# Designing a minibinder for a bacterial Knr4/Smi1-like protein

The target is a bacterial Knr4/Smi1-like domain-containing protein.

Target sequence: MDRSPLLRGALDSAPQPDEETISEVEKRLGYRLPAAYIELCHHCNGGGFNRDCFPTMEETSWAEDHVAITAYSAIGPDTANSLCGSCGSQFMIEEWGYPPIGIVFGQCPSAGHDVIMLDYCECGPEGEPQVVHVDQEFDYARTLLVPDFASFIKGLVPAEDFEDVEEEERERLHAVESALVGTLPP

Starting binder, the first template: MRNYRREERRFLDGFHRDGIRAFEKIIEENSDDPEKQREKLRELKEYLKEQYRYFKRFFRALRR

Computed backbone of the complex, before any changes:
């Protein structure tokens, strides 16, 4: 299997967006980007999160209790994975059938079969959008994650919060009479 | 037994990366023929959908 190290290169290395680039991207998308999204992209224009899961109250095709985000899209330049890139927000809406409710910004580890979107349905294109998970596998079901993008960033949790207790650790705890074994092996 | 959610995530991150690269390749190779490009993207999408469903079932079965 080919192991390319470059899927996150454009996401990690994109230059900070200037005001002209942001304005152009907003015009092309048809929506005003949240100030918190712009601030994130000033710090790191596209990339991944150390805390890369978000809890859910409802089951999705990913899991019963959370969704995963593997990357957020850059505000320019027009690389494939940027918001306006060839595999960006408009591509996901037009070619993958996602609803035209806003902006697809979050990639999930499913090769496009679920995504995270900014949802402008309640606020209009210049308002503060909600953050939703949209699930192609569940007929594009939308799951509200949080009411705004800043809250999305604050609500991210590490994947370790959802890991099963390892069967090896479970067996060790039952078979070994040691008080030193923790709940999860290192 | 192993922590299947961690193994699942690592595997599916790779699957995602490979899928995105395949979409990029189709877009680049067929930029002059929009109808052919759309057809190939649709075919790849359906293939990846079947594979994703299979992998999710596979990892779910490992939890038992």
């Amino acid at each position: 299997m080919d192991r390319s190290p470059l899927l996150r290169g454009a996401l990690d290395s994109a230059p900070q967006p200037d005001e002209e680039t942001i304005s152009e991207v907003e015009k092309r998308l048809g929506y005003r980007l949240p100030a918190a999204y712009i601030e994130l992209c000033h710090h790191c224009n596209g990339g991944g999160f150390n805390r890369d899961c978000f809890p859910t109250m409802e089951e999705t095709s990913w899991a019963e209790d959370h969704v995963a985000i593997t990357a957020y899209s850059a505000i320019g330049p027009d690389t494939a994975n940027s918001l306006c890139g060839s595999c960006g927000s408009q591509f996901m809406i037009e070619e993958w059938g996602y609803p035209p409710i806003g902006i697809v910004f979050g990639q999930c580890p499913s090769a496009g079969h679920d995504v995270i979107m900014l949802d402008y349905c309640e606020c209009g294109p210049e308002g503060e959008p909600q953050v939703v998970h949209v699930d192609q596998e569940f007929d594009y079901a939308r799951t509200l994650l949080v009411p705004d993008f800043a809250s999305f960033i604050k609500g991210l949790v590490p994947a370790e919060d959802f890991e099963d207790v390892e069967e090896e650790e479970r067996e060790r705890l039952h078979a070994v009479e040691s008080a030193l074994v923790g709940t999860l092996p290192p | 037994m192993r922590n299947y959610r961690r193994e699942e995530r690592r595997f599916l991150d790779g699957f995602h990366r490979d899928g995105i690269r395949a979409f990029e390749k189709i877009i680049e190779e067929n930029s002059d023929d929009p109808e052919k490009q759309r057809e190939k993207l649709r075919e790849l999408k359906e293939y990846l959908k079947e594979q994703y469903r299979y992998f999710k079932r596979f990892f779910r079965a490992l939890r038992r």

All structures here are modeled, and the effects on binding are estimates that no experiment has tested.

1. Would Tyr52Asp be likely to compromise the binder's hold on the target? Yes, severely, by prediction. Tyr52, on the binder's second helix, rests against target Ser110, His113 and Glu137, whereas the variant finds no reliable placement. A short, negative side chain probably cannot replace the ring, especially beside a glutamate.

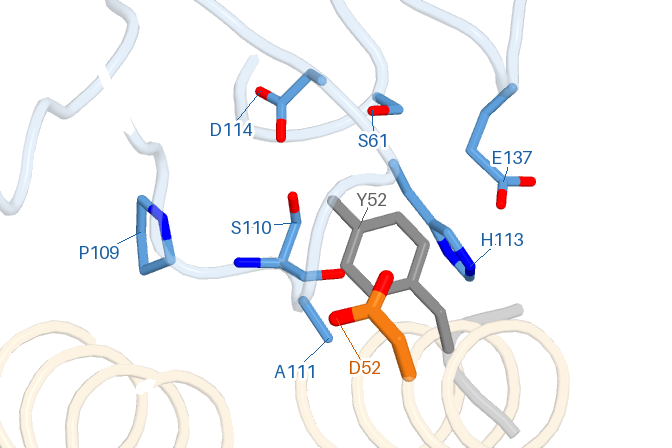
Tyr52Asp near target Ser110, His113 and Glu137, with the old side chain gray, the new one orange and target residues blue. Only one of the repeated predictions is pictured each time, with dashes for its possible hydrogen bonds; the description keeps to bonds found in a majority of the models.

2. Does Leu12Asp/Ile27Val do anything to binding? Yes, it greatly weakens predicted binding. On the binder's first helix, Leu12 lies against target Trp62 and Pro109, and Ile27 against target Ser86. The variant's position is uncertain. Putting a charge on a nonpolar patch is the likelier cause, though the mutations are not separated.

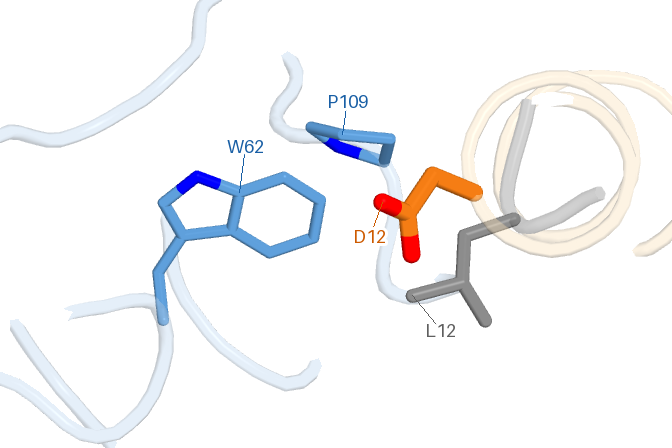
Leu12Asp by target Trp62 and Pro109, with the variant overlaid on the template's pose.

3. Does Tyr52Gln improve binding, or is it a liability? It is a major liability in the model. Glutamine still reaches target Ser110 but loses His113 and Glu137. Since a neutral replacement also fares poorly, the loss of the broad aromatic surface probably matters more than charge.

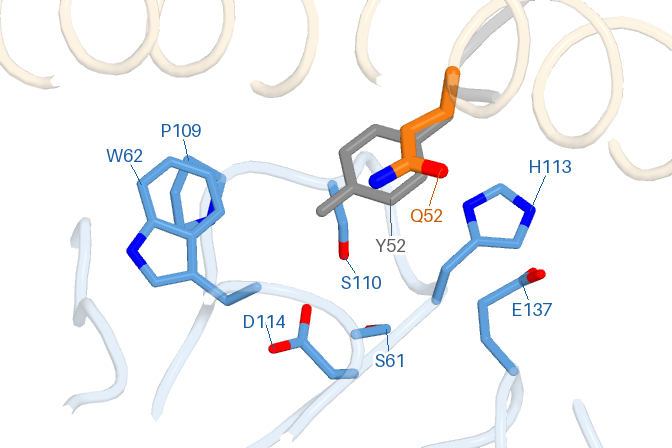
Tyr52Gln among target Ser110, His113 and Glu137.

4. In what direction, if any, would Arg6Tyr/Leu12Met move binding? Upward, by prediction, and this variant becomes the template. Arg6 only grazes target Glu163, and Tyr6 makes no lasting contact. Met12 keeps target Trp62 but not Pro109. Elsewhere, binder Tyr52 gains a hydrogen bond to target Ser61, and binder Arg5 a salt bridge to target Asp164. The binder may settle better, but neither mutation can be credited alone.

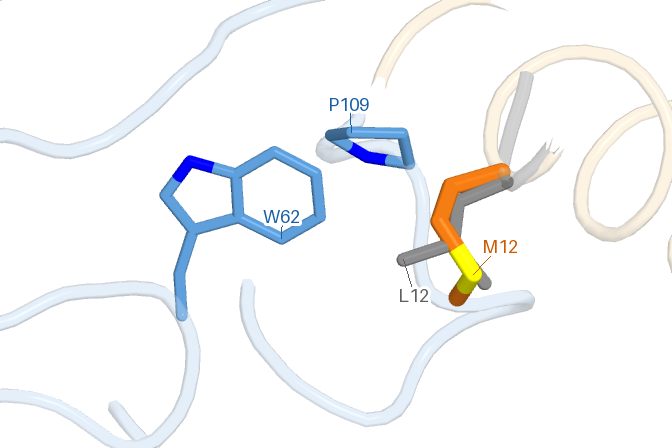
Leu12Met beside target Trp62 and Pro109.

5. What is the expected effect of Arg9Ser? Essentially none, so the template stays. Arg9, on the first helix, forms a salt bridge with target Asp52, hydrogen-bonds to the Ile69 backbone and lies against Trp62 and Ala68. Serine scarcely reaches the target. New backbone hydrogen bonds from binder Tyr4 and Arg5 to target Glu163 may compensate. A well-connected residue can still be replaceable.

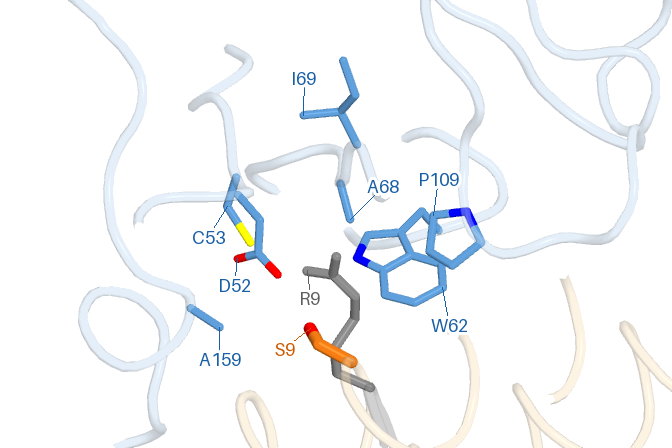
Arg9Ser near target Asp52, Trp62, Ala68 and Ile69.

6. Should we expect Phe15Val/Gly19Val to leave binding intact, or change it? The prediction is a large change for the worse. Phe15, on the first helix, covers target Ser110 and Ala111, and the shorter valine loses both. Val19 now presses on Ala111, which glycine only brushes, and binder Lys49 loses target His113. Either the missing ring or the added bulk could be responsible.

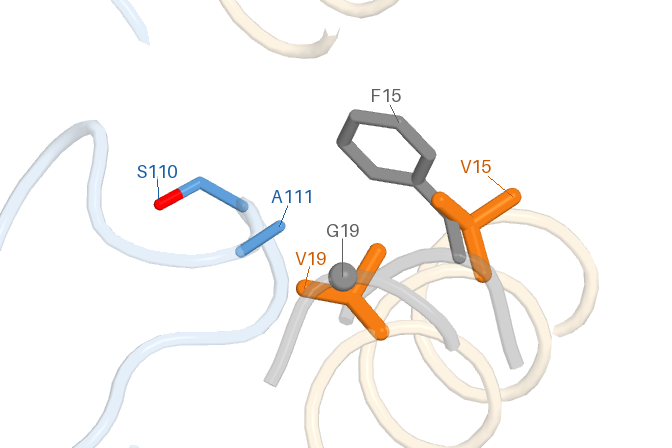
Phe15Val/Gly19Val opposite target Ser110 and Ala111.

7. Would Tyr4His/Glu24Ile loosen the binder's hold? Probably not, as the modeled hold is about the same, and the template is kept. Tyr4 only skims target Asp164, and His4 has no stable partner. Ile24 keeps glutamate's contact with target Ala80 but cannot make its hydrogen bond to Asn81, which suggests that this bond is dispensable.

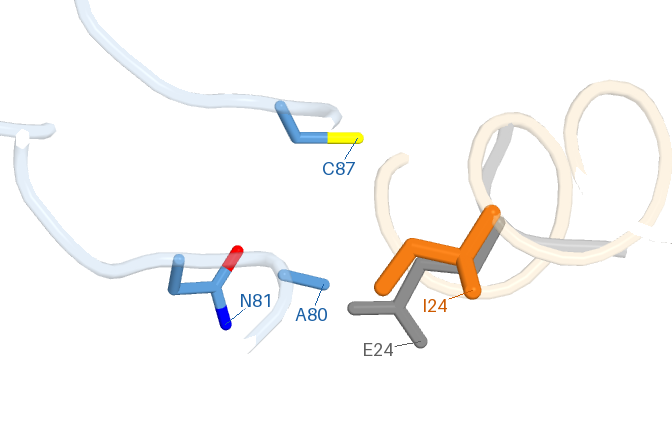
Glu24Ile next to target Ala80 and Asn81.

8. Does Arg38Ile/Arg53His do anything to binding? Yes, predicted binding weakens sharply. Both sit on the second helix, where position 38 hardly meets target Glu95 before or after. Arg53 lies against target Glu137 and forms a salt bridge with it, while the shorter, mostly uncharged histidine keeps only a hydrogen bond. That loss is a plausible cause, although Ile38 may contribute.

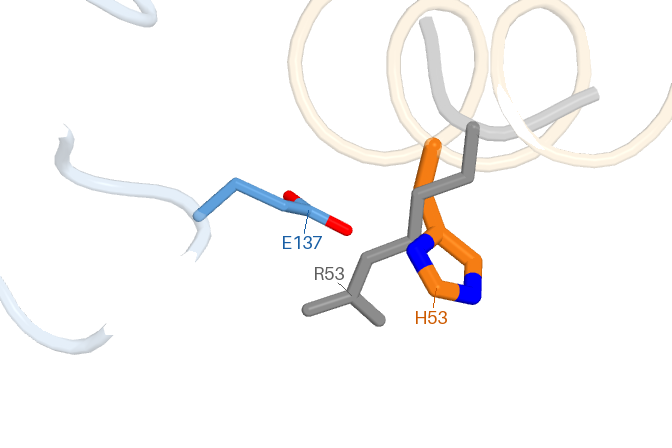
Arg53His facing target Glu137.

9. Is Phe15Tyr/Tyr52Phe an improvement or a liability? It is a predicted liability. Tyr15 still covers target Ser110 and Ala111, and Phe52 keeps tyrosine's packing partners. Without the hydroxyl, however, Phe52 loses the hydrogen bond to target Ser61, and the binder shifts. This variant alone cannot say which mutation matters.

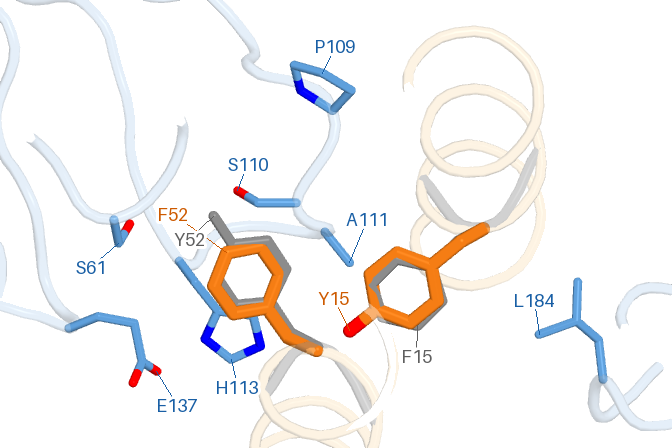
Phe15Tyr/Tyr52Phe near target Ser61, Ser110, Ala111 and His113, with the template binder overlaid on the new pose.

10. Which way, if any, would Met12His move binding? Far downward, by prediction. Met12 rests on target Trp62, but with histidine the binder has no dependable placement. A rigid, polar ring seems a poor substitute for a pliable nonpolar chain against tryptophan.

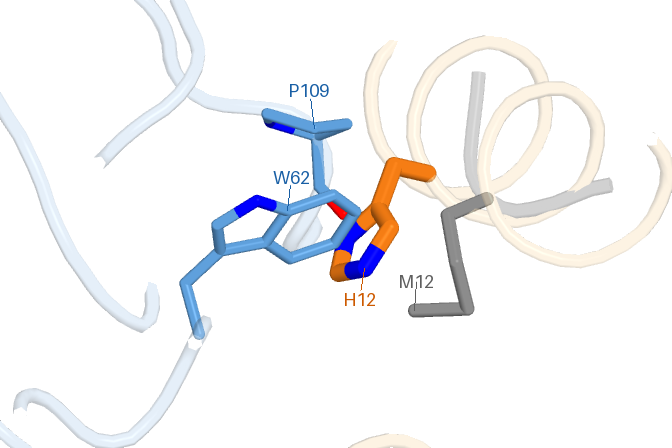
Met12His by target Trp62 and Pro109, with the variant overlaid on the template's pose.

11. What effect should Ile27Met have? No appreciable effect is predicted, and the template is unchanged. Ile27 touches target Ser86 and Phe91, while methionine holds no consistent contact. Binder Phe23 leaves target Trp96 for Ser86, Cys87 and Phe91, perhaps filling in for the lost isoleucine.

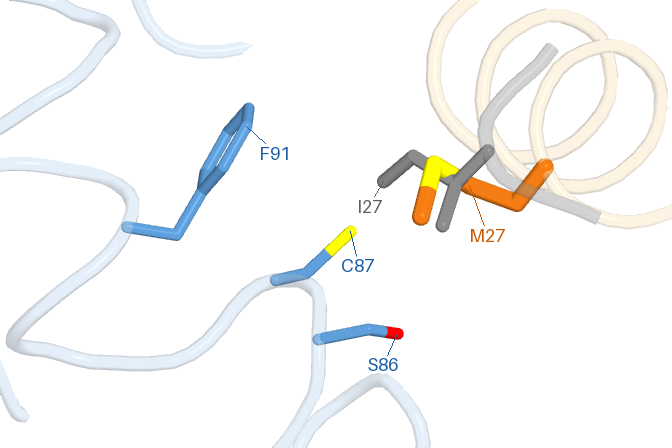
Ile27Met near target Ser86, Cys87 and Phe91.

12. Would Met12Gln leave binding intact, or change it? It is expected to make binding much worse. Methionine's contact with target Trp62 gives way to a complex that cannot be modeled with confidence. Glutamine is similar in length and flexibility, so its polar amide is the likely problem.

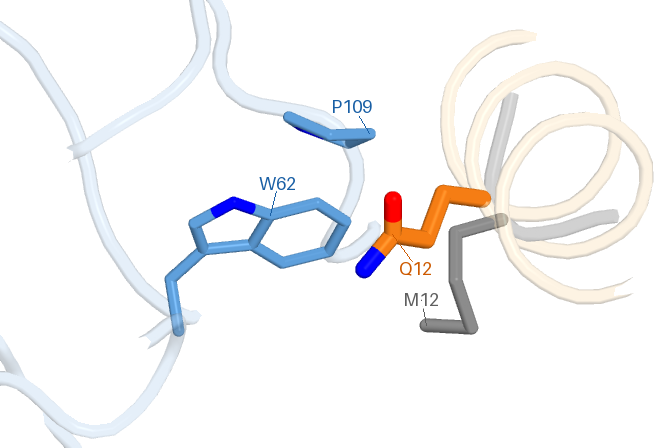
Met12Gln by target Trp62 and Pro109, with the variant overlaid on the template's pose.

13. Would Tyr52Phe by itself compromise the hold? Yes, the predicted hold weakens. The ring stays against target Ser61, Ser110 and His113, but loses the Ser61 hydrogen bond and the Glu137 contact. This isolates the hydroxyl as useful. The milder loss than with aspartate or glutamine, though on a different template, suggests the ring does much of the work.

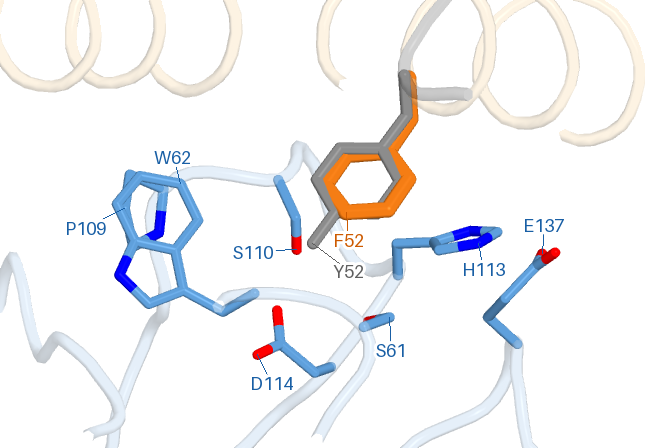
Tyr52Phe among target Ser61, Ser110, His113 and Glu137.

14. Does Lys56Ile do anything to binding? Yes, it weakens modeled binding considerably. Lys56, toward the end of the second helix, lies along target Trp62 and hydrogen-bonds to its backbone. Isoleucine keeps the packing but has no donor for that bond, and binder Arg5 loses salt bridges to target Asp65 and Asp164. Nonpolar contact alone appears insufficient here.

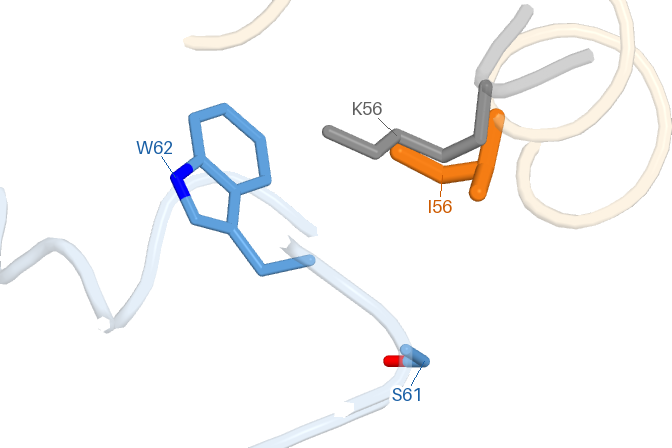
Lys56Ile beside target Ser61 and Trp62.

15. Does Met12Ile help binding, or hurt it? It is predicted to hurt badly. The binder adopts a different pose, in which Ile12 has left target Trp62 and only grazes Thr70 and Ala71. Being nonpolar is apparently not enough. Unlike leucine and methionine, isoleucine branches right next to the backbone, which may spoil the fit.

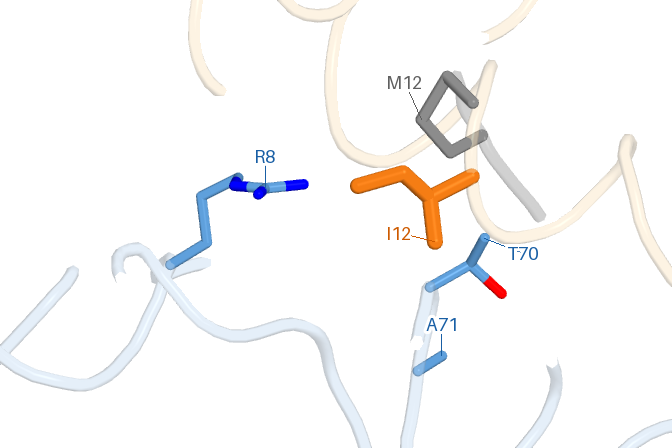
Met12Ile near target Thr70 and Ala71, with the template binder overlaid on the new pose.

16. In what direction, if any, would Phe23Met move binding? Upward, in the model, making this variant the template. Phe23, on the first helix, contacts target Trp96, while methionine reaches both Phe91 and Trp96. Its flexible chain probably fits these helical aromatic residues better than a rigid ring does. Binder Asp13 also regains a hydrogen bond to target Thr70, although binder Arg5 loses salt bridges to target Asp65 and Asp164.

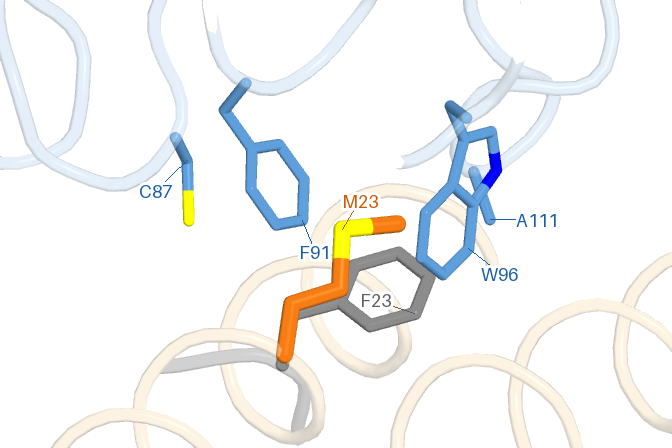
Phe23Met against target Phe91 and Trp96.

17. What is the expected effect of Arg5His/Ile20Tyr? Little or none, so the template stands. Arg5 forms a salt bridge with target Glu64 and a hydrogen bond to the Phe162 backbone, whereas histidine simply leans on Glu163. Ile20 hardly reaches target Asn81, but tyrosine settles against Cys87, Gln107 and Ala111. The gain and loss may cancel, or neither may matter much.

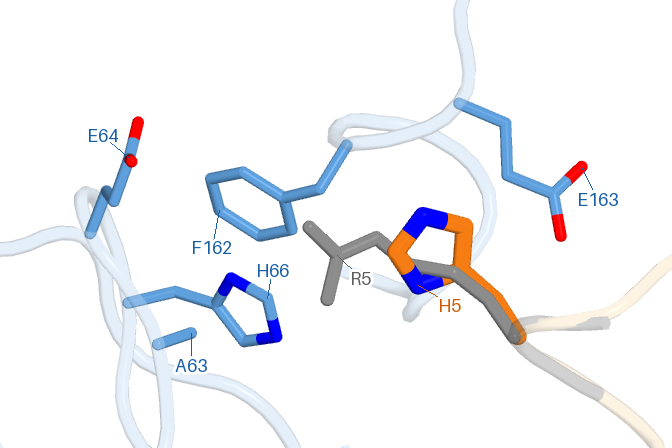
Arg5His near target Glu64, Phe162 and Glu163.

The best design is variant 16, which carries Arg6Tyr/Leu12Met/Phe23Met. It has a confidently modeled interface and is predicted to bind far better than the starting binder.

Final sequence: MRNYRYEERRFMDGFHRDGIRAMEKIIEENSDDPEKQREKLRELKEYLKEQYRYFKRFFRALRR

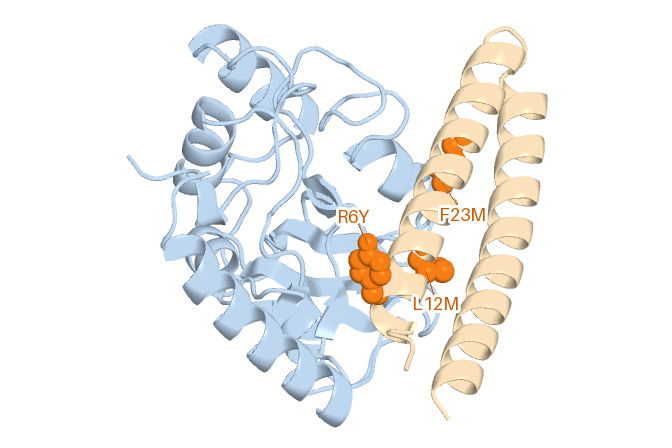
The final complex, with the target pale blue, the binder pale orange and side chains that differ from the start as orange spheres.

The predictions favor a binder that grips the target's Trp62 loop and its Pro109 to His113 loop together. Binder position 12 needs a nonpolar side chain such as methionine or leucine, and polar residues and isoleucine are best avoided. Position 52 favors tyrosine, with its ring against target Ser110 and His113 and its hydroxyl available to Ser61. Position 56 favors lysine, which both packs on target Trp62 and bonds to its backbone. Farther along, flexible methionine at position 23 suits target Phe91 and Trp96.

Paired mutations give weaker support for keeping binder Phe15 and Gly19 by target Ala111, and Arg53 opposite target Glu137. Binder His16 contacts target Thr70, Gln107, Pro109 and Ala111 in both the starting and final models, but was never varied. Binder positions 4, 5, 9, 20, 24 and 27 tolerate some change with little predicted effect.